# Substitutions in a minibinder against a Chloroflexota ester cyclase

The target was an ester cyclase from Chloroflexota.

Target sequence: MSAENKAIVQRLVETVQNGHYLDRLEEFFDSHFINHLEPSDLSSDINAVDRARIVFKQLFTAFPDLHVTIQQQVAEGDKVVTHKTFHGTHQGEFMGIAPTGRPIEFTVIDILRLDQGKIVEHWAVQDRLALMQQLGLLPTPDRP

Starting binder sequence: SDIDPGKELVAQADIPDPNDPNITYTYRIAVRKEGKLFAVQAMRKEKDSDGPFISLRLKVPAKEAEEVLKKYKDPVARIFAMLPLILKHMNVGQ

In silico complex, binder last:
Amino acid sequence: MSAENKAIVQRLVETVQNGHYLDRLEEFFDSHFINHLEPSDLSSDINAVDRARIVFKQLFTAFPDLHVTIQQQVAEGDKVVTHKTFHGTHQGEFMGIAPTGRPIEFTVIDILRLDQGKIVEHWAVQDRLALMQQLGLLPTPDRP
Amino acid sequence: SDIDPGKELVAQADIPDPNDPNITYTYRIAVRKEGKLFAVQAMRKEKDSDGPFISLRLKVPAKEAEEVLKKYKDPVARIFAMLPLILKHMNVGQ
């Protein structure tokens, strides 16, 4: 169970986040999965998987070479916690920011709840400050 | 103008880099209310540089943005109060 759930999440990272196969999201996510990164008042006109696809597509547009490294992973019961590092080069528009050519590297830690081999719930913290600093919107401690 | 058409400038300030006092940045925040959301443009460049502002664009709940703008009238205070709101509503992939 926990080992199987870890393997499923590892395959998600390799297939979708590293392989960029967005048409394979349904292999991993339940169609009604709950994403706690989204406000509860998001429109129901777009299903949860399609919303996730939009977010991944936005990332791959901005960082075509996006690569995710799993640093650590633990599982207990129906939950998998994954400590990830995102790597890429800012080569496309990201949240309105024109491509800067800068390298990016930031940490994400997420929790996925699985039911019968499918992801049904997602929580995360993301190092948004590091990303804003790397893209030049906020100062860095080692700013040139 | 680097501000998107239809957005209102609600804060501009020159703020020294906390890590290098010889560097100062010009920050701007421009907004447009869109129903229950604000379209926010947060901008930075080195003071007096010839280049364009780097602009982040996102939407945040109108109630939260209005609370910040109502509570803080000083441009520096607005910039510092808007930053946590902007960070809270960024989704950077998951």
């Amino acid at each position: 169970m926990s080992a199987e759930n870890k393997a499923i999440v590892q395959r998600l990272v390799e297939t979708v986040q590293n392989g960029h196969y967005l048409d394979r999201l349904e292999e991993f996510f339940d169609s009604h999965f709950i994403n706690h990164l989204e406000p509860s008042d998001l429109s129901s006109d777009i299903n949860a998987v399609d919303r996730a696809r939009i977010v991944f597509k936005q990332l791959f547009t901005a960082f075509p070479d996006l690569h995710v490294t799993i640093q650590q992973q633990v599982a207990e019961g129906d939950k998998v916690v994954t400590h990830k590092t995102f790597h890429g080069t800012h080569q496309g528009e990201f949240m309105g920011i024109a491509p800067t050519g800068r390298p990016i590297e930031f940490t994400v830690i997420d929790i996925l709840r699985l039911d019968q081999g499918k992801i049904v719930e997602h929580w995360a913290v993301q190092d948004r400050l590091a990303l804003m600093q790397q893209l030049g919107l906020l100062p860095t401690p080692d700013r040139p | 103008s680097d501000i998107d058409p239809g957005k209102e400038l609600v804060a501009q300030a020159d703020i020294p880099d906390p890590n290098d006092p010889n560097i100062t940045y010009t920050y701007r925040i421009a907004v447009r209310k869109e129903g229950k959301l604000f379209a926010v443009q947060a901008m930075r460049k080195e003071k007096d540089s010839d280049g364009p502002f780097i602009s982040l664009r996102l939407k945040v709940p109108a109630k939260e943005a209005e609370e910040v703008l109502k509570k803080y009238k000083d441009p520096v205070a607005r910039i510092f109060a808007m930053l946590p709101l902007i960070l809270k509503h960024m989704n950077v992939g998951q």

All structures and binding outcomes described here were computed predictions, and none was measured.

## R44S and L83Q

Changing R to S at position 44 and L to Q at position 83 left the binder's predicted hold looser than that of its parent, the starting design. Binder R44 had hydrogen-bonded to the backbone of target G136 and L138, whereas the shorter serine no longer reached L138. Binder Q83 still touched target L138 and added a hydrogen bond to the P139 backbone, apparently without making up the difference. The parent was kept.

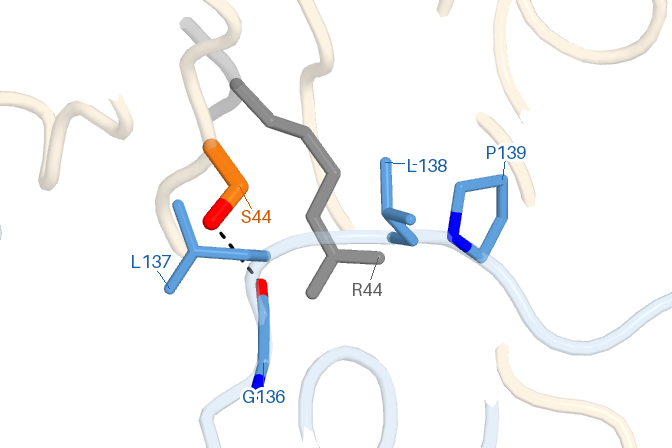
R to S at position 44, with the old side chain in gray, the new one in orange, and target G136, L137, L138 and P139 in blue. Dashes in these pictures mark polar contacts in a single prediction; the description keeps to bonds found in a majority of the models.

## I54F and L87M

Grafting I to F at position 54 and L to M at position 87 onto the parent loosened its modelled grip, and neither was retained. Binder I54, on strand 4, had rested against target I97 and G136, and binder L87, on helix 2, against target R128 and M132. The variant could not be placed reliably. Both replacements were hydrophobic, so shape may have mattered at one site or both.

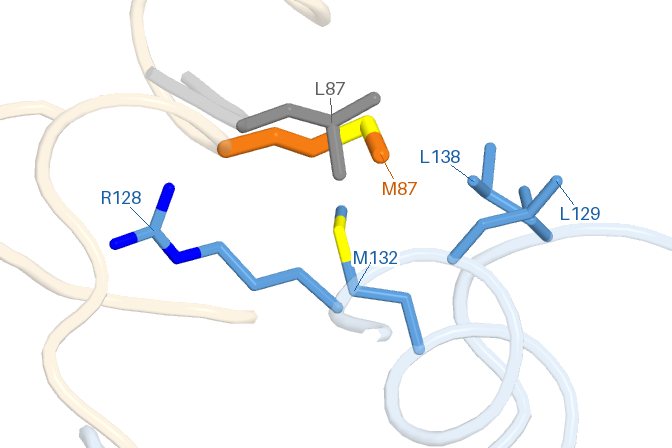
L to M at position 87, beside target R128, L129, M132 and L138.

## N19T and L56G

Due to N to T at position 19 and L to G at position 56, the predicted interaction was undermined, and the parent stayed. Binder N19 had hydrogen-bonded to the target T140 backbone, while binder L56 lay against target M95, I97 and L137. No dependable complex emerged, but glycine would remove that hydrophobic packing and could destabilize the strand.

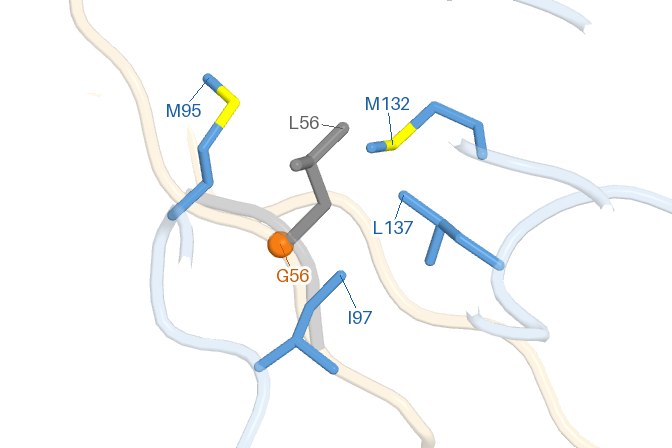
L to G at position 56, with target M95, I97, M132 and L137.

## M90Q and V92Q

The takeaway for M to Q at position 90 with V to Q at position 92 was that predicted binding deteriorated sharply. In the parent's C-terminal tail, M90 had contacted target M95, R128 and M132, and binder V92 had nestled among target F94, F106 and L131. Polar amides probably suited these largely hydrophobic surroundings poorly, although the variant's binding mode was uncertain. Both were dropped.

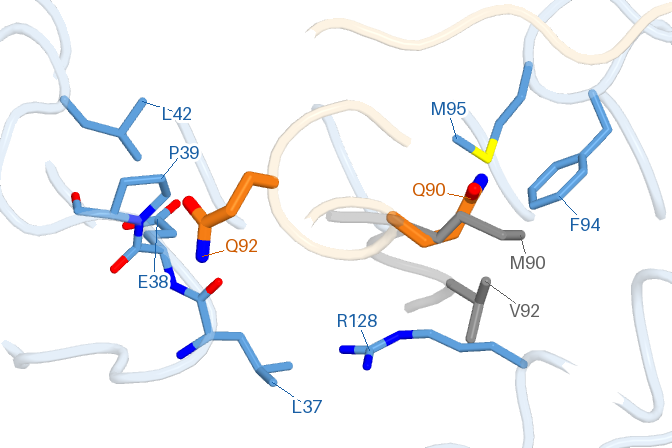
M to Q at position 90 and V to Q at position 92, laid onto the parent's pose near target F94, M95 and R128.

## L87W and V92S

Predicted affinity for the variant with L to W at position 87 and V to S at position 92 went down steeply, and it was discarded. Its position on the target was unresolved. Tryptophan may have crowded target R128 and M132, where leucine had fitted, and serine may have been too small and polar to replace valine against target F94, F106 and L131.

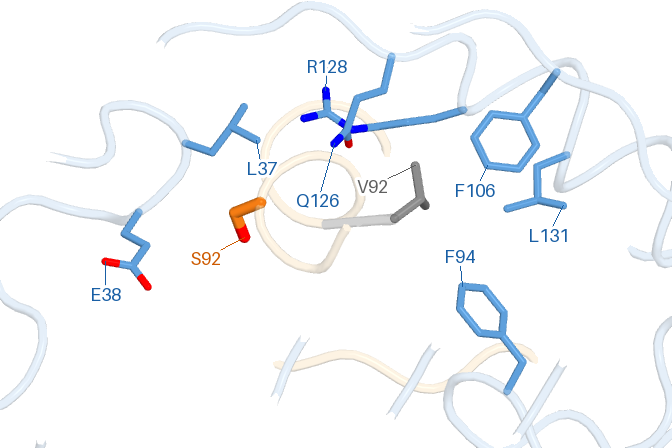
V to S at position 92, laid onto the parent's pose among target F94, F106, Q126 and L131.

## N19D, I54L and Q94G

The variant with N to D at position 19, I to L at position 54 and Q to G at position 94, modelled against the target, showed a loss in affinity. Binder D19 bonded to the backbone of target D142 instead of T140, and binder L54 additionally reached target L137. Binder G94 traded packing against target H122 for backbone hydrogen bonds to Q17 and K84. Elsewhere, binder R44 lost its bond to target L138, and binder V92 parted from target F94. The losses may have outweighed the gains, and the parent was kept.

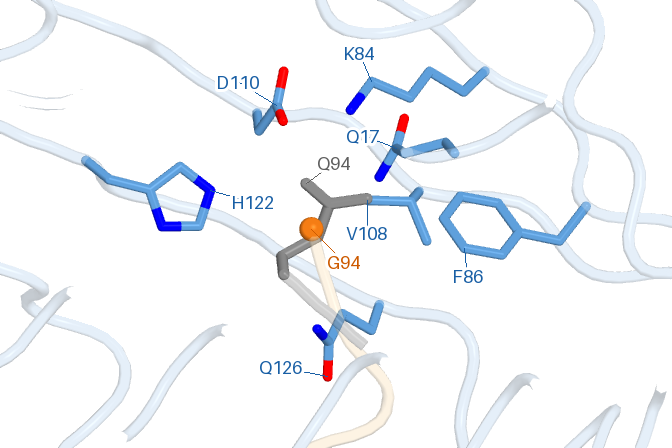
Q to G at position 94, with target Q17, K84, F86 and H122.

## R44M, E46L and L87D

Changing R to M at position 44, E to L at position 46 and L to D at position 87 left the predicted hold far looser than the parent's, with no trustworthy placement. Methionine could not supply arginine's side-chain hydrogen bonds to target G136 and L138, and aspartate would put a charge against target M132; either could have hurt. Binder E46 had made no consistent contact. None was carried forward.

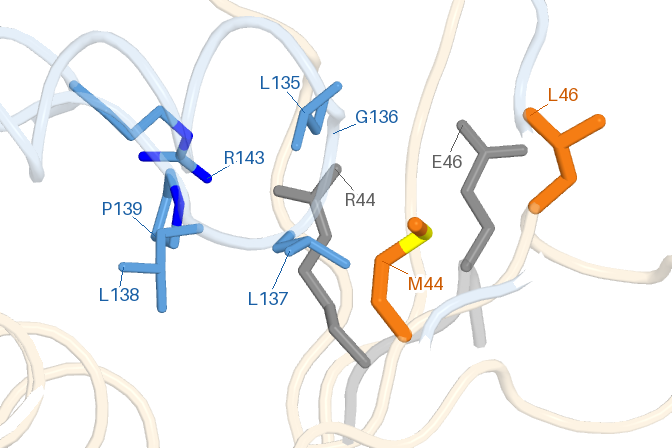
R to M at position 44 and E to L at position 46, near target G136, L137, L138 and R143.

## A77E and Q94V

Grafting A to E at position 77 and Q to V at position 94 onto the parent improved its predicted grip, making this variant the new parent. Binder Q94 had touched only target H122, while valine also reached target F29, A52 and F56. Position 77, on helix 2, had no lasting target contact before or after. The added hydrophobic packing was the likelier explanation, though neither substitution was tested alone.

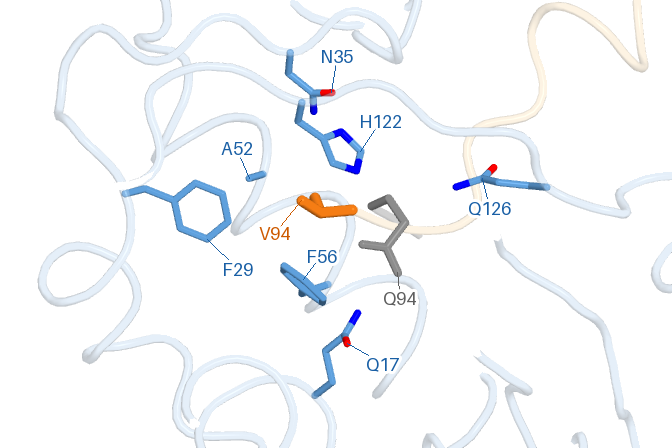
Q to V at position 94, among target F29, A52, F56 and H122.

## L37H and I54L

Due to L to H at position 37 and I to L at position 54, the modelled interaction was weakened, so neither was adopted. Binder position 37, on strand 3, did not steadily engage the target in either form. Binder L54 again added target L137, and the binder K88 backbone bonded to target R128. These gained contacts did not explain the decline.

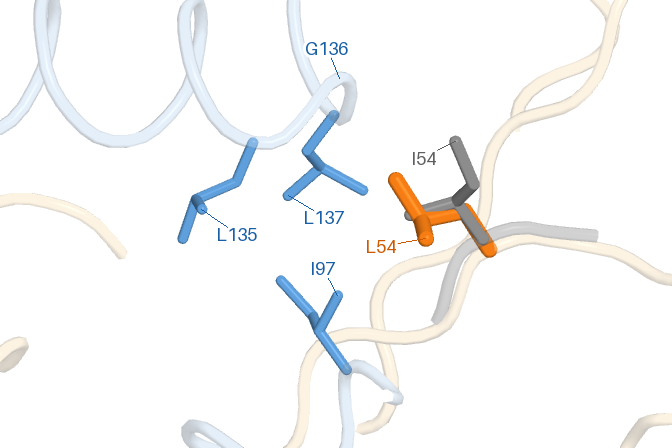
I to L at position 54, beside target I97, L135, G136 and L137.

## M90Q and V94S

For M to Q at position 90 with V to S at position 94, the takeaway was that computed binding deteriorated greatly, and the parent stood. No reliable arrangement was found. Both substitutions made a hydrophobic residue polar, plausibly costing position 90 its fit against target M95 and M132, and position 94 its fit against target F29, A52 and F56.

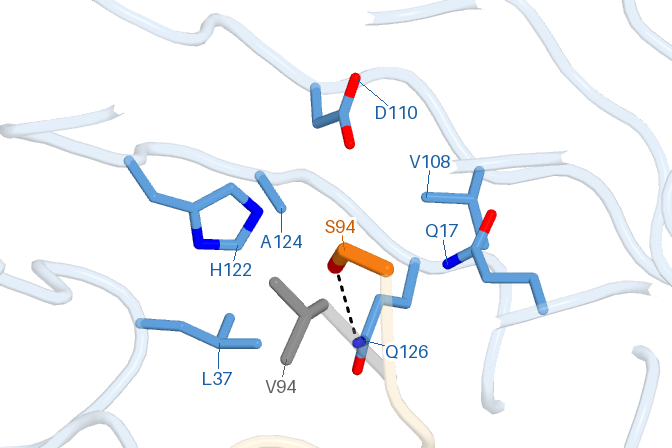
V to S at position 94, with target Q17, V108, D110 and H122.

## K88W and M90D

Predicted affinity for the variant with K to W at position 88 and M to D at position 90 fell a long way, and it was set aside. Binder K88 had only grazed target R128, whereas binder M90 had sat against target M95, R128 and M132. A charge between those target methionines was a plausible cause, but the bound geometry was uncertain and the bulky tryptophan may have contributed.

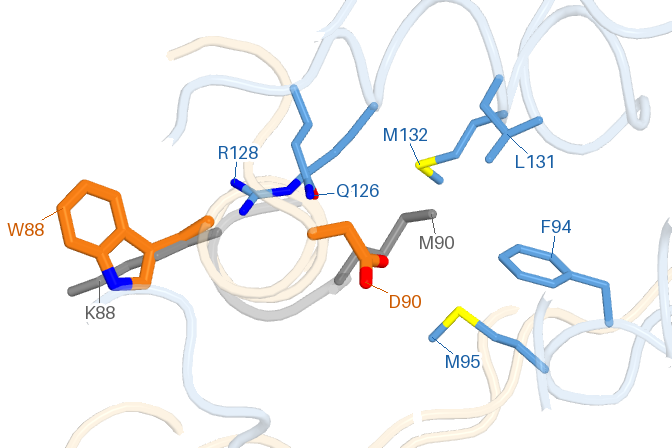
K to W at position 88 and M to D at position 90, laid onto the parent's pose near target M95, R128 and M132.

## L58M and N91R

The variant with L to M at position 58 and N to R at position 91, assessed against the target, showed essentially no change in predicted affinity. Binder R91 formed a salt bridge with target E38 in place of asparagine's packing against target V55, while binder M58 only brushed target M95, which leucine had contacted more fully. The effects may have cancelled, or each may have been small. The parent remained.

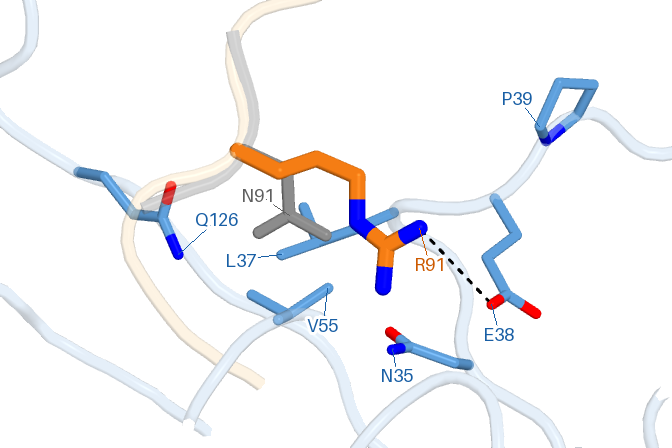
N to R at position 91, near target L37, E38, V55 and Q126.

## S55A, L56A and V94A

Changing S to A at position 55, L to A at position 56 and V to A at position 94 left the predicted hold tighter than the parent's, and all three were carried forward. Binder A55 preserved the main-chain hydrogen bond to target I97. Binder A56 kept target I97 and L137 but gave up M95 and M132. Binder A94 exchanged valine's packing for backbone hydrogen bonds to target Q17 and K84.

Among other shifts, binder L87 reached target L138 and binder N91 bonded to target Q126, while binder L58 left target M95. Smaller side chains may have let the strand and tail settle more favorably, but no single substitution could be credited.

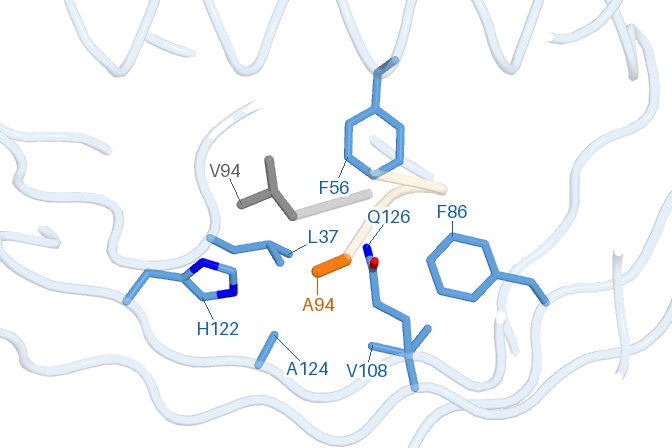
V to A at position 94, with target F56, F86, V108 and H122.

## I54L and A56L

Grafting I to L at position 54 and A to L at position 56 onto the parent greatly loosened its expected grip, and both were rejected. Binder L54 added target L137, and binder L56 regained target M95 and M132. However, binder L87 lost target L138, binder N91 lost its bond to target Q126, and binder V92 lost target R128. Extra bulk on the strand may have disturbed the seating of the helix and tail.

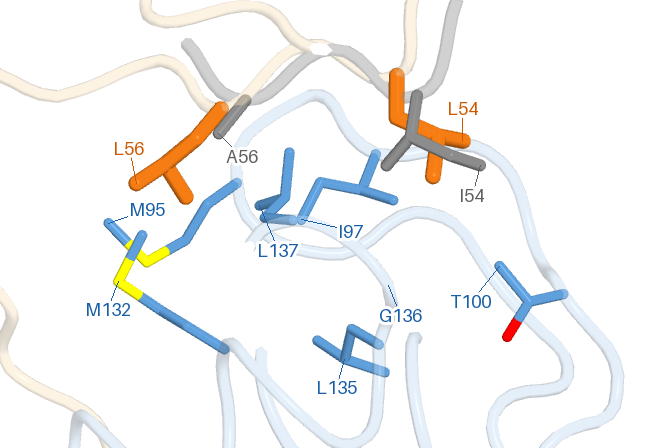
I to L at position 54 and A to L at position 56, against target M95, I97, M132 and L137.

## K59N and N91D

Due to K to N at position 59 and N to D at position 91, the computed interaction was undermined, and the parent was retained. Binder position 59 lost its backbone hydrogen bond to target S40. Binder D91 kept target V55 and Q126 but no longer touched L37. Its negative charge may also have been unwelcome near target E38, with which arginine had paired.

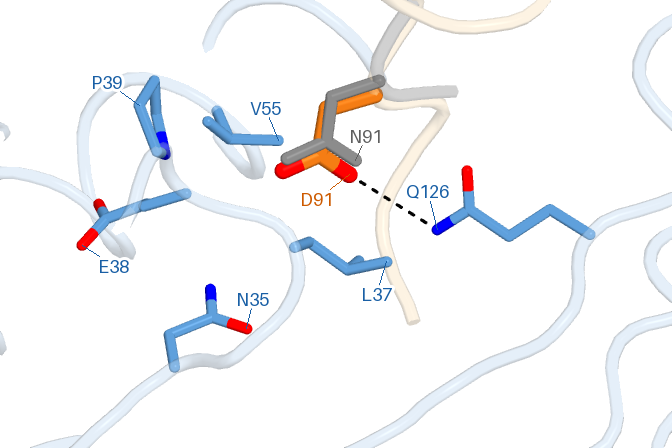
N to D at position 91, beside target L37, E38, V55 and Q126.

## I54L and P84G

The takeaway for I to L at position 54 with P to G at position 84 was that predicted binding improved, and the variant became the parent. Binder L54 added target L137, while position 84 made no persistent contact either way. Binder L58 regained target M95, and binder K88 and M90 added contacts with target R128, though others, including binder R44's bond to target L138, disappeared. Because L54 had also appeared in weaker variants, removing proline may have helped by letting helix 2 adjust, but that substitution was never isolated.

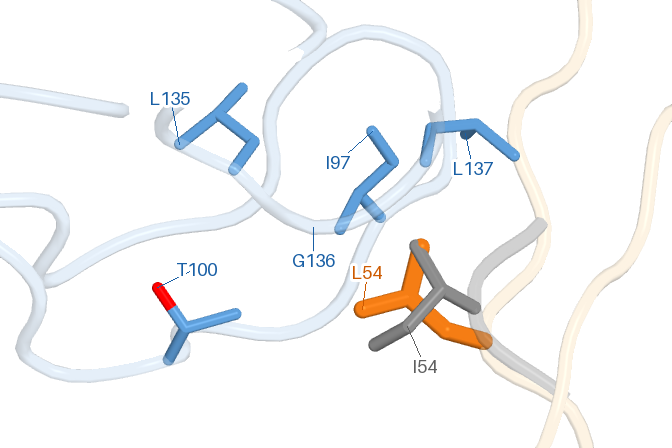
I to L at position 54, with target I97, T100, G136 and L137.

## The resulting design

Best sequence overall: SDIDPGKELVAQADIPDPNDPNITYTYRIAVRKEGKLFAVQAMRKEKDSDGPFLAARLKVPAKEAEEVLKKYKDPVERIFAMLGLILKHMNVGA

This design was predicted to bind far better than the start, with a confidently modelled interface. It carried I to L at position 54, S to A at 55, L to A at 56, A to E at 77, P to G at 84 and Q to A at 94.

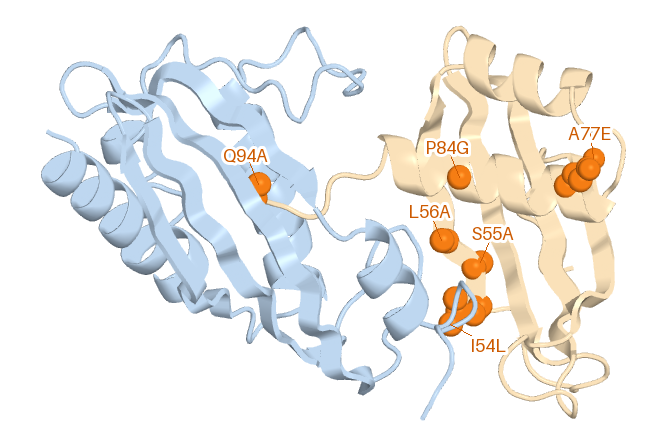
The whole final complex, with the target in pale blue, the binder in pale orange, and side chains that differ from the start as orange spheres.

## What the predictions favored

The predictions favored hydrophobic anchors on the binder's helix and tail: L87 and M90 around target R128 and M132, and binder V92 against target F94, F106 and L131. Every variant with a polar or charged replacement at these positions fared far worse, although each carried other substitutions too. At binder position 94, small nonpolar valine or alanine accompanied gains. Position 91, near target E38, accommodated asparagine or arginine, while aspartate accompanied a loss.

On strand 4, the favored binder paired its R57 backbone with target M95 and offered aliphatic side chains at positions 54, 56 and 58 to target M95, I97 and L137. Alanine appeared sufficient at 56, where glycine and the return to leucine both occurred in weaker variants. Binder N19 and R44 supplied hydrogen bonds to the target loop from G136 to T140 and were best retained. Overall, the predictions argued against making the hydrophobic anchors polar and against adding bulk merely to gain local contacts.